# Mutations in an antibody Fv against a Micromonospora glyoxalase

Target, glyoxalase from Micromonospora: MTDQSITTGHVGLNVTDLDRSLDFYRQALDIEVIGRSDVDGRRYGFLGRDDLLMITLWQQSGAPFAADRAGLHHLSFQVADVPALNEVERRLRGLGADIRDDNGVPGELAAAGQLFCYDPDGIRLEVYAVQRPPRPATATGDGPPCGFF

Starting Fv, with heavy (H:) and light (L:) chains each numbered sequentially: VH: DVQLQESGPSLVKPSQTLSLTCSVTGDGATLGLSSWIRKFPGNRLEYMGFVLSSGLKFYNPSLKSRISITRDTSKNQYYLDLNSVTTEDTATYYCANNNGKYWGQGTLVTVSA VL: DIVLTQSPATLSVTPGNSVSLSCRASQSVSKFLHWYQQKSHESPRLLIKYASELMSGIPSRFSGSGSGTDFTLSINSVETEDFGMYFCQQLQLSPRTFGGGTKLEIK

The two are predicted to dock like this:
């Protein structure tokens, strides 16, 4: 099969503690540790579901994520519907994750069918449902739902 | 369901290359990770290595330059090549998927002159 | 390589009684340890992932516990179908390694 359309592949993240981050992502997203290595002194691990690689984690940082520099604004994951999103939220709360009620636009709450949280190093995450209620109108207009944090 | 099946010779002579194929069938048959594991006489299991969907490969250092794991996505097949075999390579060889949920039936390979 | 030591090597049990199987790692593997069952003439079957997470379709009489270096697989009220080999596997460090196994047999 040849599909010449480009899609987003997996994402690679630098983390400060590989085991902590592997444990966070596998439980939060209900995915598996596909593989990991500590060969030649570099620790890294791969996460995904069955045959889909989703995240690679690299223990290459001595400091938490810095959101005030050019880099990653957020990392987004999809689930099929709101019940699936509710299950992710339940897992995140059980992990004690920092879940945000806002959508990144000052004074606005996150829309139904999406949530924002932070990973153990402060990398901002979004999870959203593909099948979700229409967005209600907001007092601040139609800006993107994952604005400024 | 996903099904894995090993195939290849049951007898290989010392110094030759042992070559096995893992065929993957069923729903979701395109696996992103193919692992090879072998079980020696006496029930000792050894993880040989795996290949990721990205093409990245992880090999047990004990097998170093002797092992090659490759895939052919057009055939839904994964291959094990183990070079320069000795009688100590006699084992039952299994292919398995990424988290160990699916395993082949295993194929006994005897290395003997 | 991380060495996993399973004990006892053989465990004889009368059906209906409960057993615990031990797996000890040569260094911490955190919770990155799986348990497999292998019956005669069958392929390994993943029972428990990440020390304590029971795989779908595995009877609830199986459970796992532990972290770091000391892990236990427990079987409450052993049934005749449970006899066979049990292996632990770590995936904390490459290469992944297995324990030497515990044979569970009828007393």
């Amino acid at each position: 099969m040849t599909d010449q359309s480009i899609t987003t592949g997996h994402v690679g993240l630098n983390v400060t503690d590989l085991d902590r981050s592997l444990d966070f992502y596998r439980q939060a997203l209900d995915i598996e540790v596909i593989g990991r290595s500590d060969v030649d002194g570099r620790r890294y691990g791969f996460l995904g579901r069955d045959d889909l690689l989703m995240i690679t984690l690299w223990q290459q940082s001595g400091a938490p994520f810095a959101a005030d520099r050019a880099g990653l604004h957020h990392l987004s994951f999809q689930v099929a519907d709101v019940p699936a999103l509710n299950e992710v939220e339940r897992r995140l709360r059980g992990l004690g994750a920092d879940i945000r009620d806002d959508n990144g636009v000052p004074g606005e709450l996150a829309a139904a069918g999406q949530l924002f949280c932070y990973d153990p190093d402060g990398i901002r995450l979004e999870v959203y449902a593909v099948q979700r209620p229409p967005r209600p109108a907001t007092a601040t207009g139609d800006g993107p739902p994952c604005g400024f944090f | 369901d996903v099904q894995l099946q090993e195939s290849g010779p049951s007898l290989v002579k010392p110094s030759q290359t042992l070559s096995l194929t893992c065929s993957v069938t069923g729903d979701g048959a395109t696996l992103g990770l193919s692992s090879w594991i072998r079980k020696f006489p006496g029930n000792r299991l050894e993880y040989m290595g795996f290949v990721l969907s990205s093409g990245l490969k992880f090999y047990n250092p004990s097998l170093k330059s002797r092992i090659s794991i490759t895939r052919d996505t057009s055939k839904n097949q994964y291959y094990l090549d183990l070079n320069s075999v000795t009688t100590e390579d006699t084992a039952t060889y299994y292919c398995a998927n990424n988290n160990g949920k699916y395993w082949g039936q295993g194929t006994l390979v005897t290395v003997s002159a | 390589d991380i060495v996993l030591t399973q004990s006892p090597a053989t465990l004889s049990v009368t059906p209906g009684n409960s057993v615990s199987l031990s797996c000890r790692a040569s260094q911490s593997v955190s919770k990155f340890l799986h348990w497999y069952q292998q019956k005669s003439h069958e392929s390994p079957r993943l029972l428990i992932k990440y020390a304590s997470e029971l795989m779908s379709g595995i009877p609830s009489r199986f459970s796992g516990s532990g972290s770091g270096t000391d892990f236990t697989l427990s079987i409450n009220s052993v049934e005749t179908e449970d006899f066979g080999m049990y292996f632990c596997q770590q995936l904390q460090l490459s290469p992944r390694t297995f324990g030497g196994g515990t044979k569970l047999e009828i007393k």

All structures and changes in binding were computed, not measured.

## CDR-L1 and CDR-L3

In simulations of the complex, the first variant, L:K31N + L:R96K, bound more favorably than the starting design and became the parent. L:Lys31 had no stable contact, whereas L:Asn31 hydrogen-bonded to Asp23 on a target helix. L:Lys96 kept the arginine's hydrogen bond to the backbone of target Ile34. The added bond may have helped, but the mutations were not tested separately.

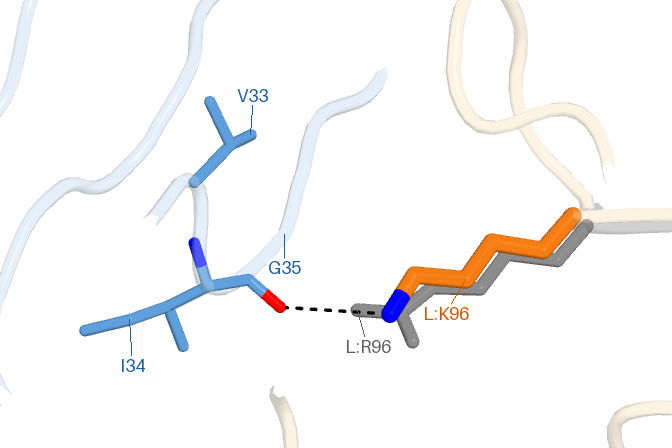
L:R96K beside target Val33, Ile34 and Gly35, with the old side chain gray, the new one orange and target residues blue. Dashes in these pictures mark polar contacts in a single prediction; the description keeps to bonds found in a majority of the models.

The next variant, L:Q92E, was expected to bind far more tightly than the parent and replaced it. In CDR-L3, L:Gln92 had hydrogen-bonded to target Asp19 and Arg36. Glutamate formed a salt bridge with target Arg36, lay against Ser37 and bonded to the Asp38 backbone, while L:Leu91 and L:Leu93 gained backbone-to-backbone bonds with Arg36. The charge plausibly helped align the loop along this target strand.

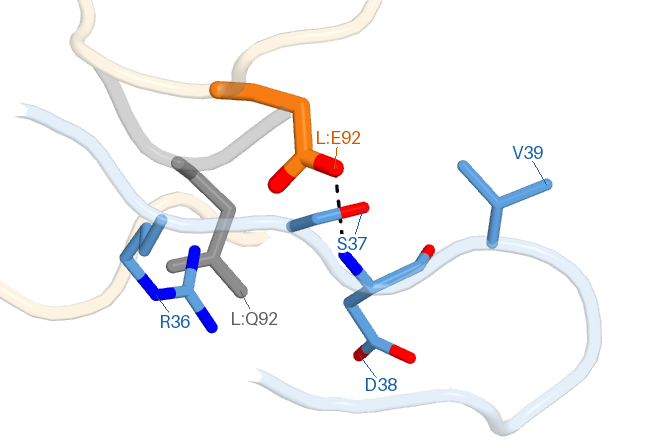
L:Q92E near target Arg36, Ser37 and Asp38, with the old binder overlaid on the new pose.

## CDR-H1, CDR-H2 and CDR-L2

For H:L33I + L:S28A, predicted affinity stayed about level, and the parent was kept. H:Ile33 rested on target Ile34 as leucine had, and L:Ala28, like serine, only grazed target Arg36. Both swaps appeared conservative, and a new bond from H:Asn99 to the target Val33 backbone brought no evident net benefit.

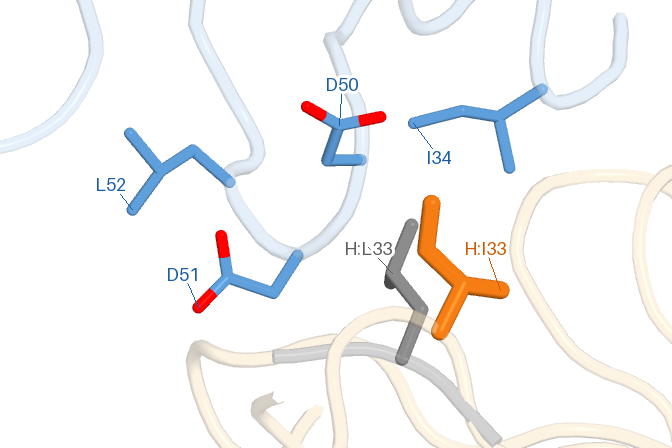
H:L33I with target Ile34, Asp50, Asp51 and Leu52.

With H:S54G + L:Y50K, computed binding went down sharply. In the parent, H:Ser54 merely brushed target Leu53, but L:Tyr50 packed against target Arg26 and Val33 and hydrogen-bonded to Glu32 and the Val33 backbone. The variant could not be placed reliably. Trading that ring for a positive charge near target Arg26 was a plausible cause, though not an isolated one.

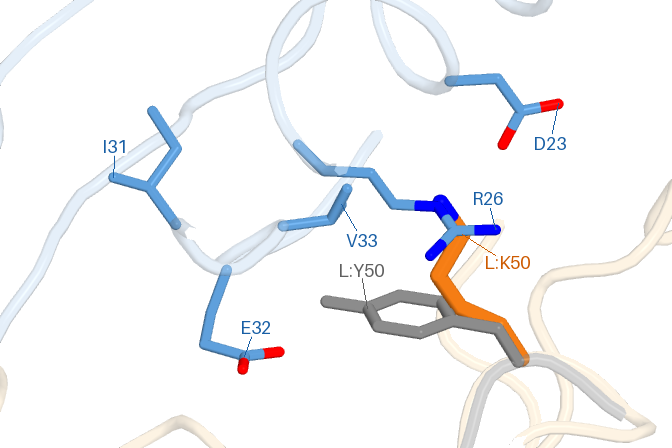
L:Y50K overlaid on the parent's pose, near target Arg26, Glu32 and Val33.

The H:G32S + L:E53V variant seemed, as modelled, to bind much less strongly than the parent. H:Ser32 made closer contact with target Asp51 than glycine had, but L:Val53 offered no lasting contact in place of the salt bridge from L:Glu53 to target Arg26. Losing that charge pair was the likelier cost.

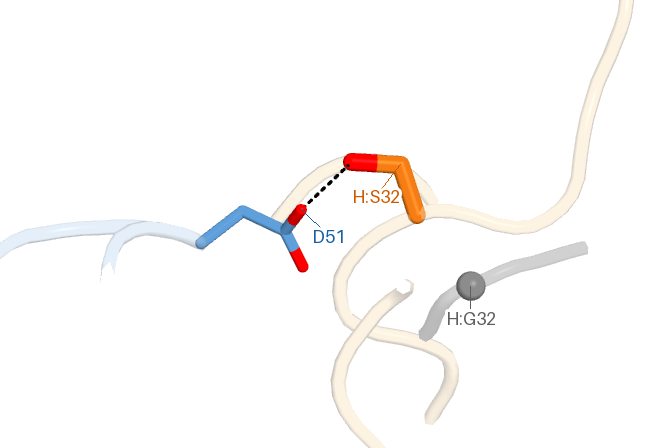
H:G32S beside target Asp51, with the old binder overlaid on the new pose.

Predictions placed H:S54N about level with the parent, which was retained. Serine had only skimmed target Leu53, while asparagine reached both Leu53 and His10. Extra contact at this edge of CDR-H2 apparently added little.

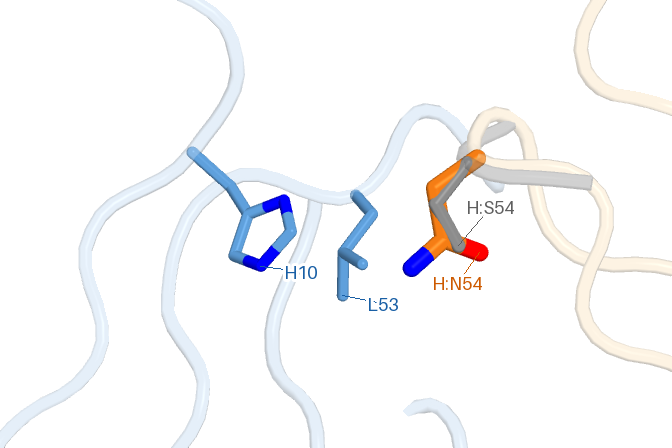
H:S54N with target His10 and Leu53.

In simulations, L:S28T + L:E53D bound far less favorably than the parent. No dependable structure emerged. L:Ser28 had scarcely reached target Arg36, whereas L:Glu53 had paired with target Arg26. Aspartate keeps the charge but is one methylene shorter, so reach may have mattered, although an effect of the threonine could not be excluded.

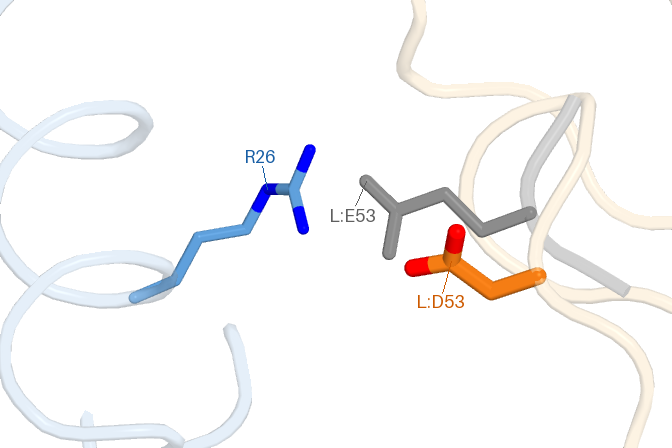
L:E53D beside target Arg26.

The H:L52R + H:F58Y variant was expected to bind much less tightly than the parent. These CDR-H2 residues had made nonpolar contacts, H:Leu52 with target Ile34 and H:Phe58 with target Phe46. The variant's binding mode was uncertain, but either a charge or a hydroxyl could have been costly to bury against this hydrophobic patch.

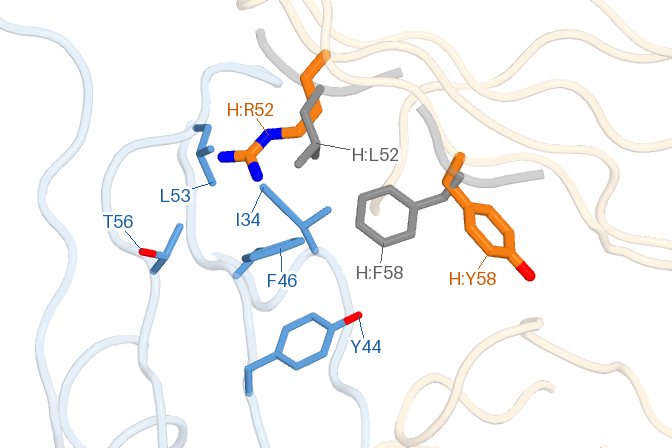
H:L52R + H:F58Y overlaid on the parent's pose, near target Ile34, Tyr44, Phe46 and Leu53.

## CDR-L3 and the heavy-chain loops

For L:E92L, predicted affinity fell steeply relative to the parent. Leucine could not reproduce the salt bridge from L:Glu92 to target Arg36, and the complex had no well-defined arrangement. With glutamate ahead of glutamine and leucine alike, this position appeared to favor a negative charge.

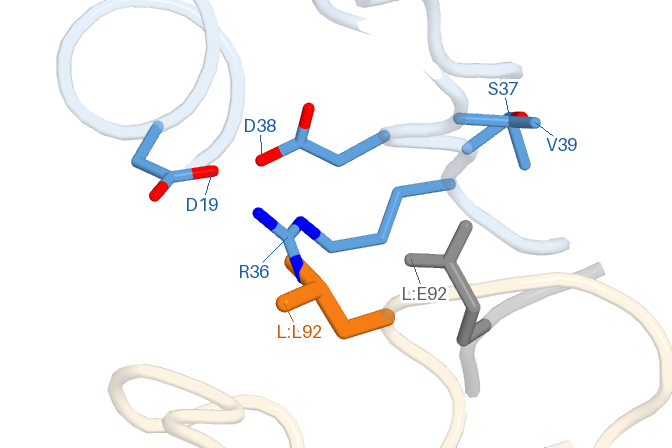
L:E92L overlaid on the parent's pose, near target Asp19, Arg36, Ser37 and Asp38.

With H:S53W + H:N98Y, computed binding dropped far below the parent's. H:Ser53 had lightly touched target Leu52 and Leu53, and H:Asn98 in CDR-H3 had hydrogen-bonded to the target Ile34 backbone. Either large ring might have crowded the interface, but no trustworthy pose was available to show this.

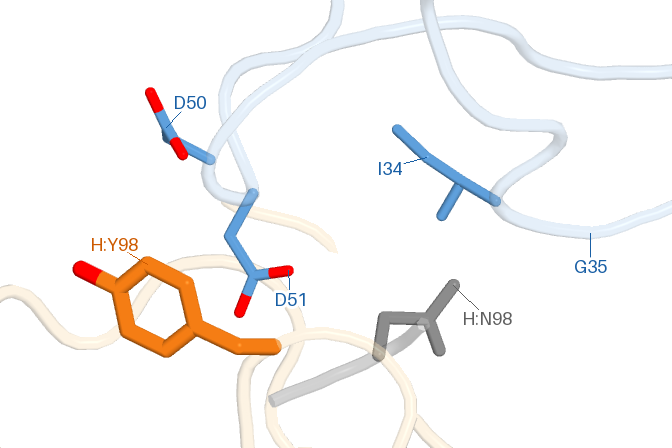
H:N98Y with target Ile34, Gly35, Asp50 and Asp51.

The modelled H:L33Y + L:L91G variant seemed to bind about as strongly as the parent and was not carried forward. H:Tyr33 kept the contact with target Ile34 and added hydrogen bonds to the backbone of Gly48 and Arg49. L:Gly91 retained the backbone bond to target Arg36 but lost leucine's packing against Val33. Gains and losses may have cancelled.

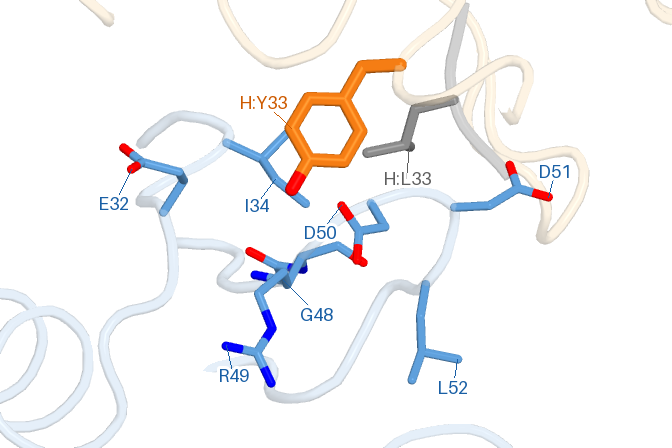
H:L33Y with target Ile34, Gly48 and Arg49.

Predictions placed H:L31S + L:P95R above the parent, and both mutations were carried forward. H:Ser31 came just within reach of target Asp50 and Asp51, where leucine had made no stable contact. Neither L:Pro95 nor L:Arg95 engaged the target steadily. Elsewhere, H:Gly32 and H:Ser53 gained contacts with target Asp51, and L:Ser30 with target Asp19, while L:Glu92 lost its contacts, including the salt bridge. The benefit may have come from this rearrangement, but could not be assigned to either mutation.

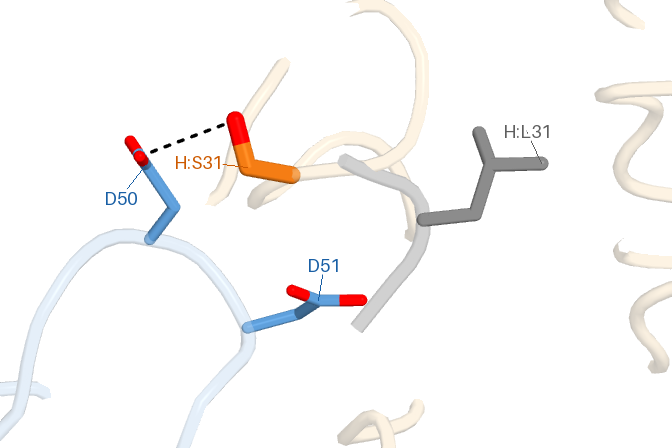
H:L31S near target Asp50 and Asp51, with the old binder overlaid on the new pose.

## Around target Val33, Ile34 and Asp51

In simulations, L:Y50I + L:L91V bound far less favorably than the new parent. L:Ile50 still met target Arg26 but lost tyrosine's packing against Val33 and its hydrogen bonds to Glu32 and Val33. L:Val91 kept the backbone bond to target Arg36 and lay against Gly35 instead of Val33. Since glycine had been tolerated there in an earlier pair, suspicion fell mainly on the missing tyrosine.

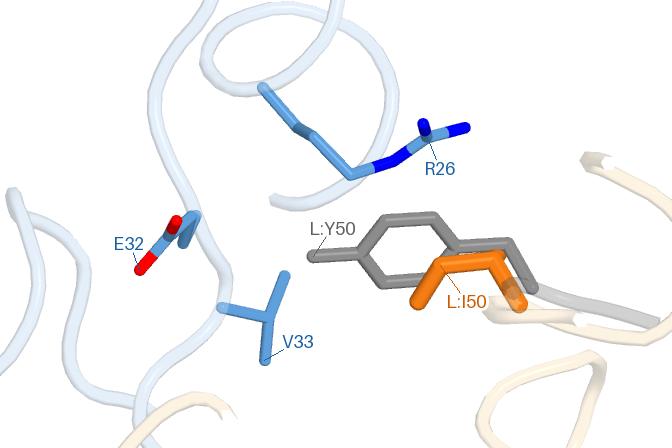
L:Y50I with target Arg26, Glu32 and Val33.

The H:L56W + L:Y50L variant was expected to bind far less tightly than the parent. H:Trp56 packed against target Phe46 and Trp58, where leucine had made only glancing contacts. L:Leu50, however, retained only the contact with target Arg26, and the heavy chain lost contacts with target Asp50 and Asp51. An aliphatic residue again appeared a poor substitute for tyrosine's ring and hydroxyl, though the tryptophan may have contributed.

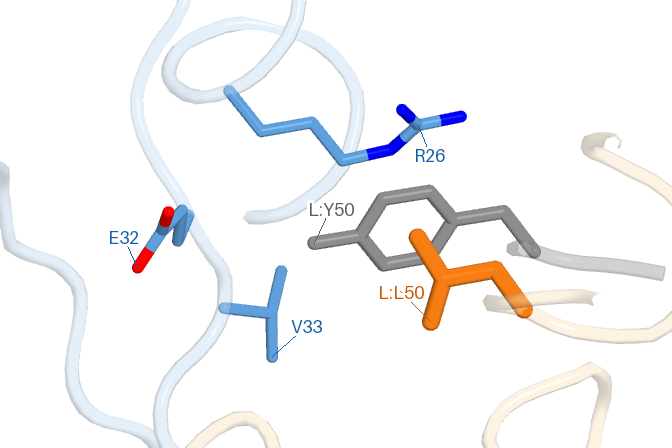
L:Y50L with target Arg26, Glu32 and Val33.

For the double reversion H:S31L + L:K96R, predicted affinity stayed roughly level, leaving the parent in place. L:Arg96 bonded to the target Ile34 backbone as lysine had. H:Leu31 lost serine's faint contacts, and the bonds from H:Gly32 to target Asp51 and from H:Asn98 to target Asp50 disappeared. This step suggested that neither those bonds nor H:Ser31 and L:Lys96 were essential.

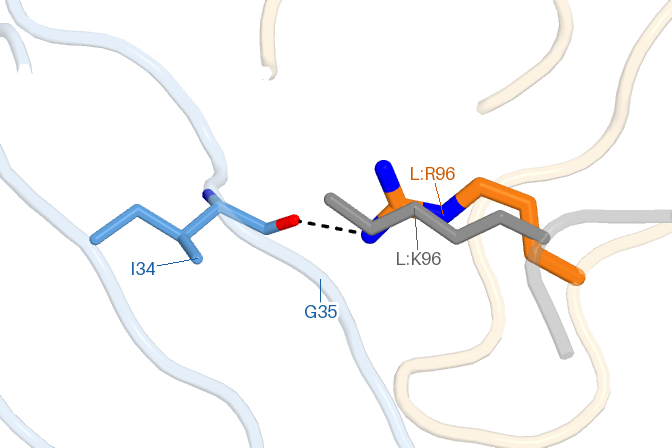
L:K96R with target Ile34 and Gly35.

With H:S53F + L:S30L, computed binding went down greatly relative to the parent. L:Leu30 rested on target Asp19 as serine had. H:Ser53 had packed against target Asp51 and hydrogen-bonded to its backbone, but phenylalanine only grazed Asp51 and Leu52, and the salt bridge from framework H:Arg71 to Asp51 was lost. The bulky ring may have kept CDR-H2 from settling against this target loop.

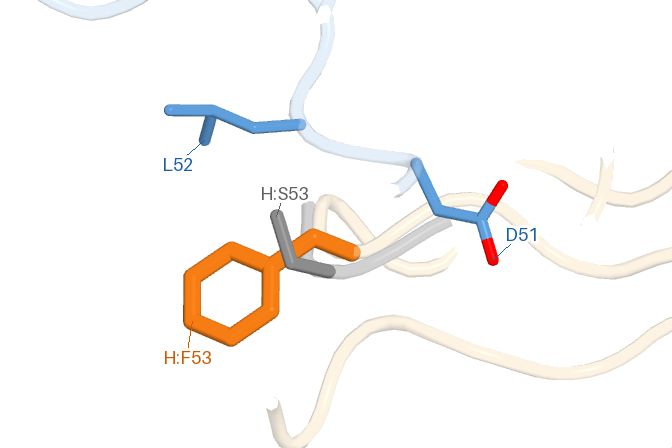
H:S53F with target Asp51 and Leu52.

## The whole interface

The best design carried H:L31S + L:K31N + L:Q92E + L:P95R + L:R96K. Its interface was modelled with confidence, and it was predicted to bind far better than the starting Fv.

Final sequences: VH: DVQLQESGPSLVKPSQTLSLTCSVTGDGATSGLSSWIRKFPGNRLEYMGFVLSSGLKFYNPSLKSRISITRDTSKNQYYLDLNSVTTEDTATYYCANNNGKYWGQGTLVTVSA VL: DIVLTQSPATLSVTPGNSVSLSCRASQSVSNFLHWYQQKSHESPRLLIKYASELMSGIPSRFSGSGSGTDFTLSINSVETEDFGMYFCQQLELSRKTFGGGTKLEIK

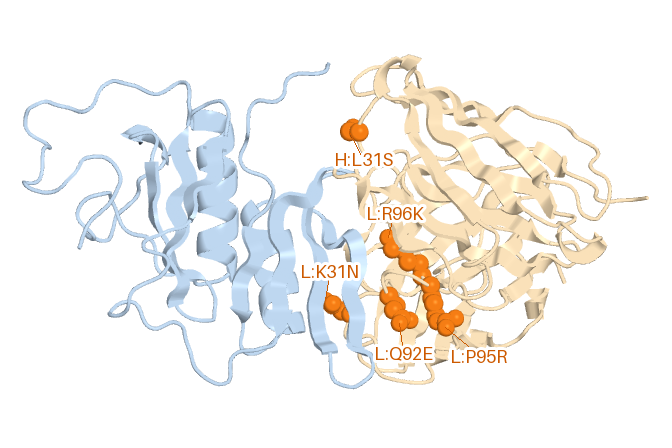
The final complex, with the target pale blue, the binder pale orange and side chains that differ from the start as orange spheres.

Around the target's helix and adjacent strand, the predictions favored L:Tyr50 against Arg26, Glu32 and Val33, a full-length glutamate at L:53 for Arg26, and possibly L:Asn31 for Asp23. Along that strand, they favored backbone pairing of L:Leu91 and L:Leu93 with target Arg36. Glutamate at L:92 gave the only gain traced to a single mutation, although its salt bridge was absent from the final model.

In the heavy chain, the predictions favored nonpolar H:Leu52 and H:Phe58 over target Ile34 and Phe46, and compact polar H:Ser53 and H:Asn98 beside the target's Asp50–Asp51 loop. They disfavored leucine at L:92 and, on the less direct evidence of paired mutations, replacing L:Tyr50, shortening or neutralizing L:Glu53, adding polarity over the hydrophobic patch, and placing large rings at H:53 or H:98.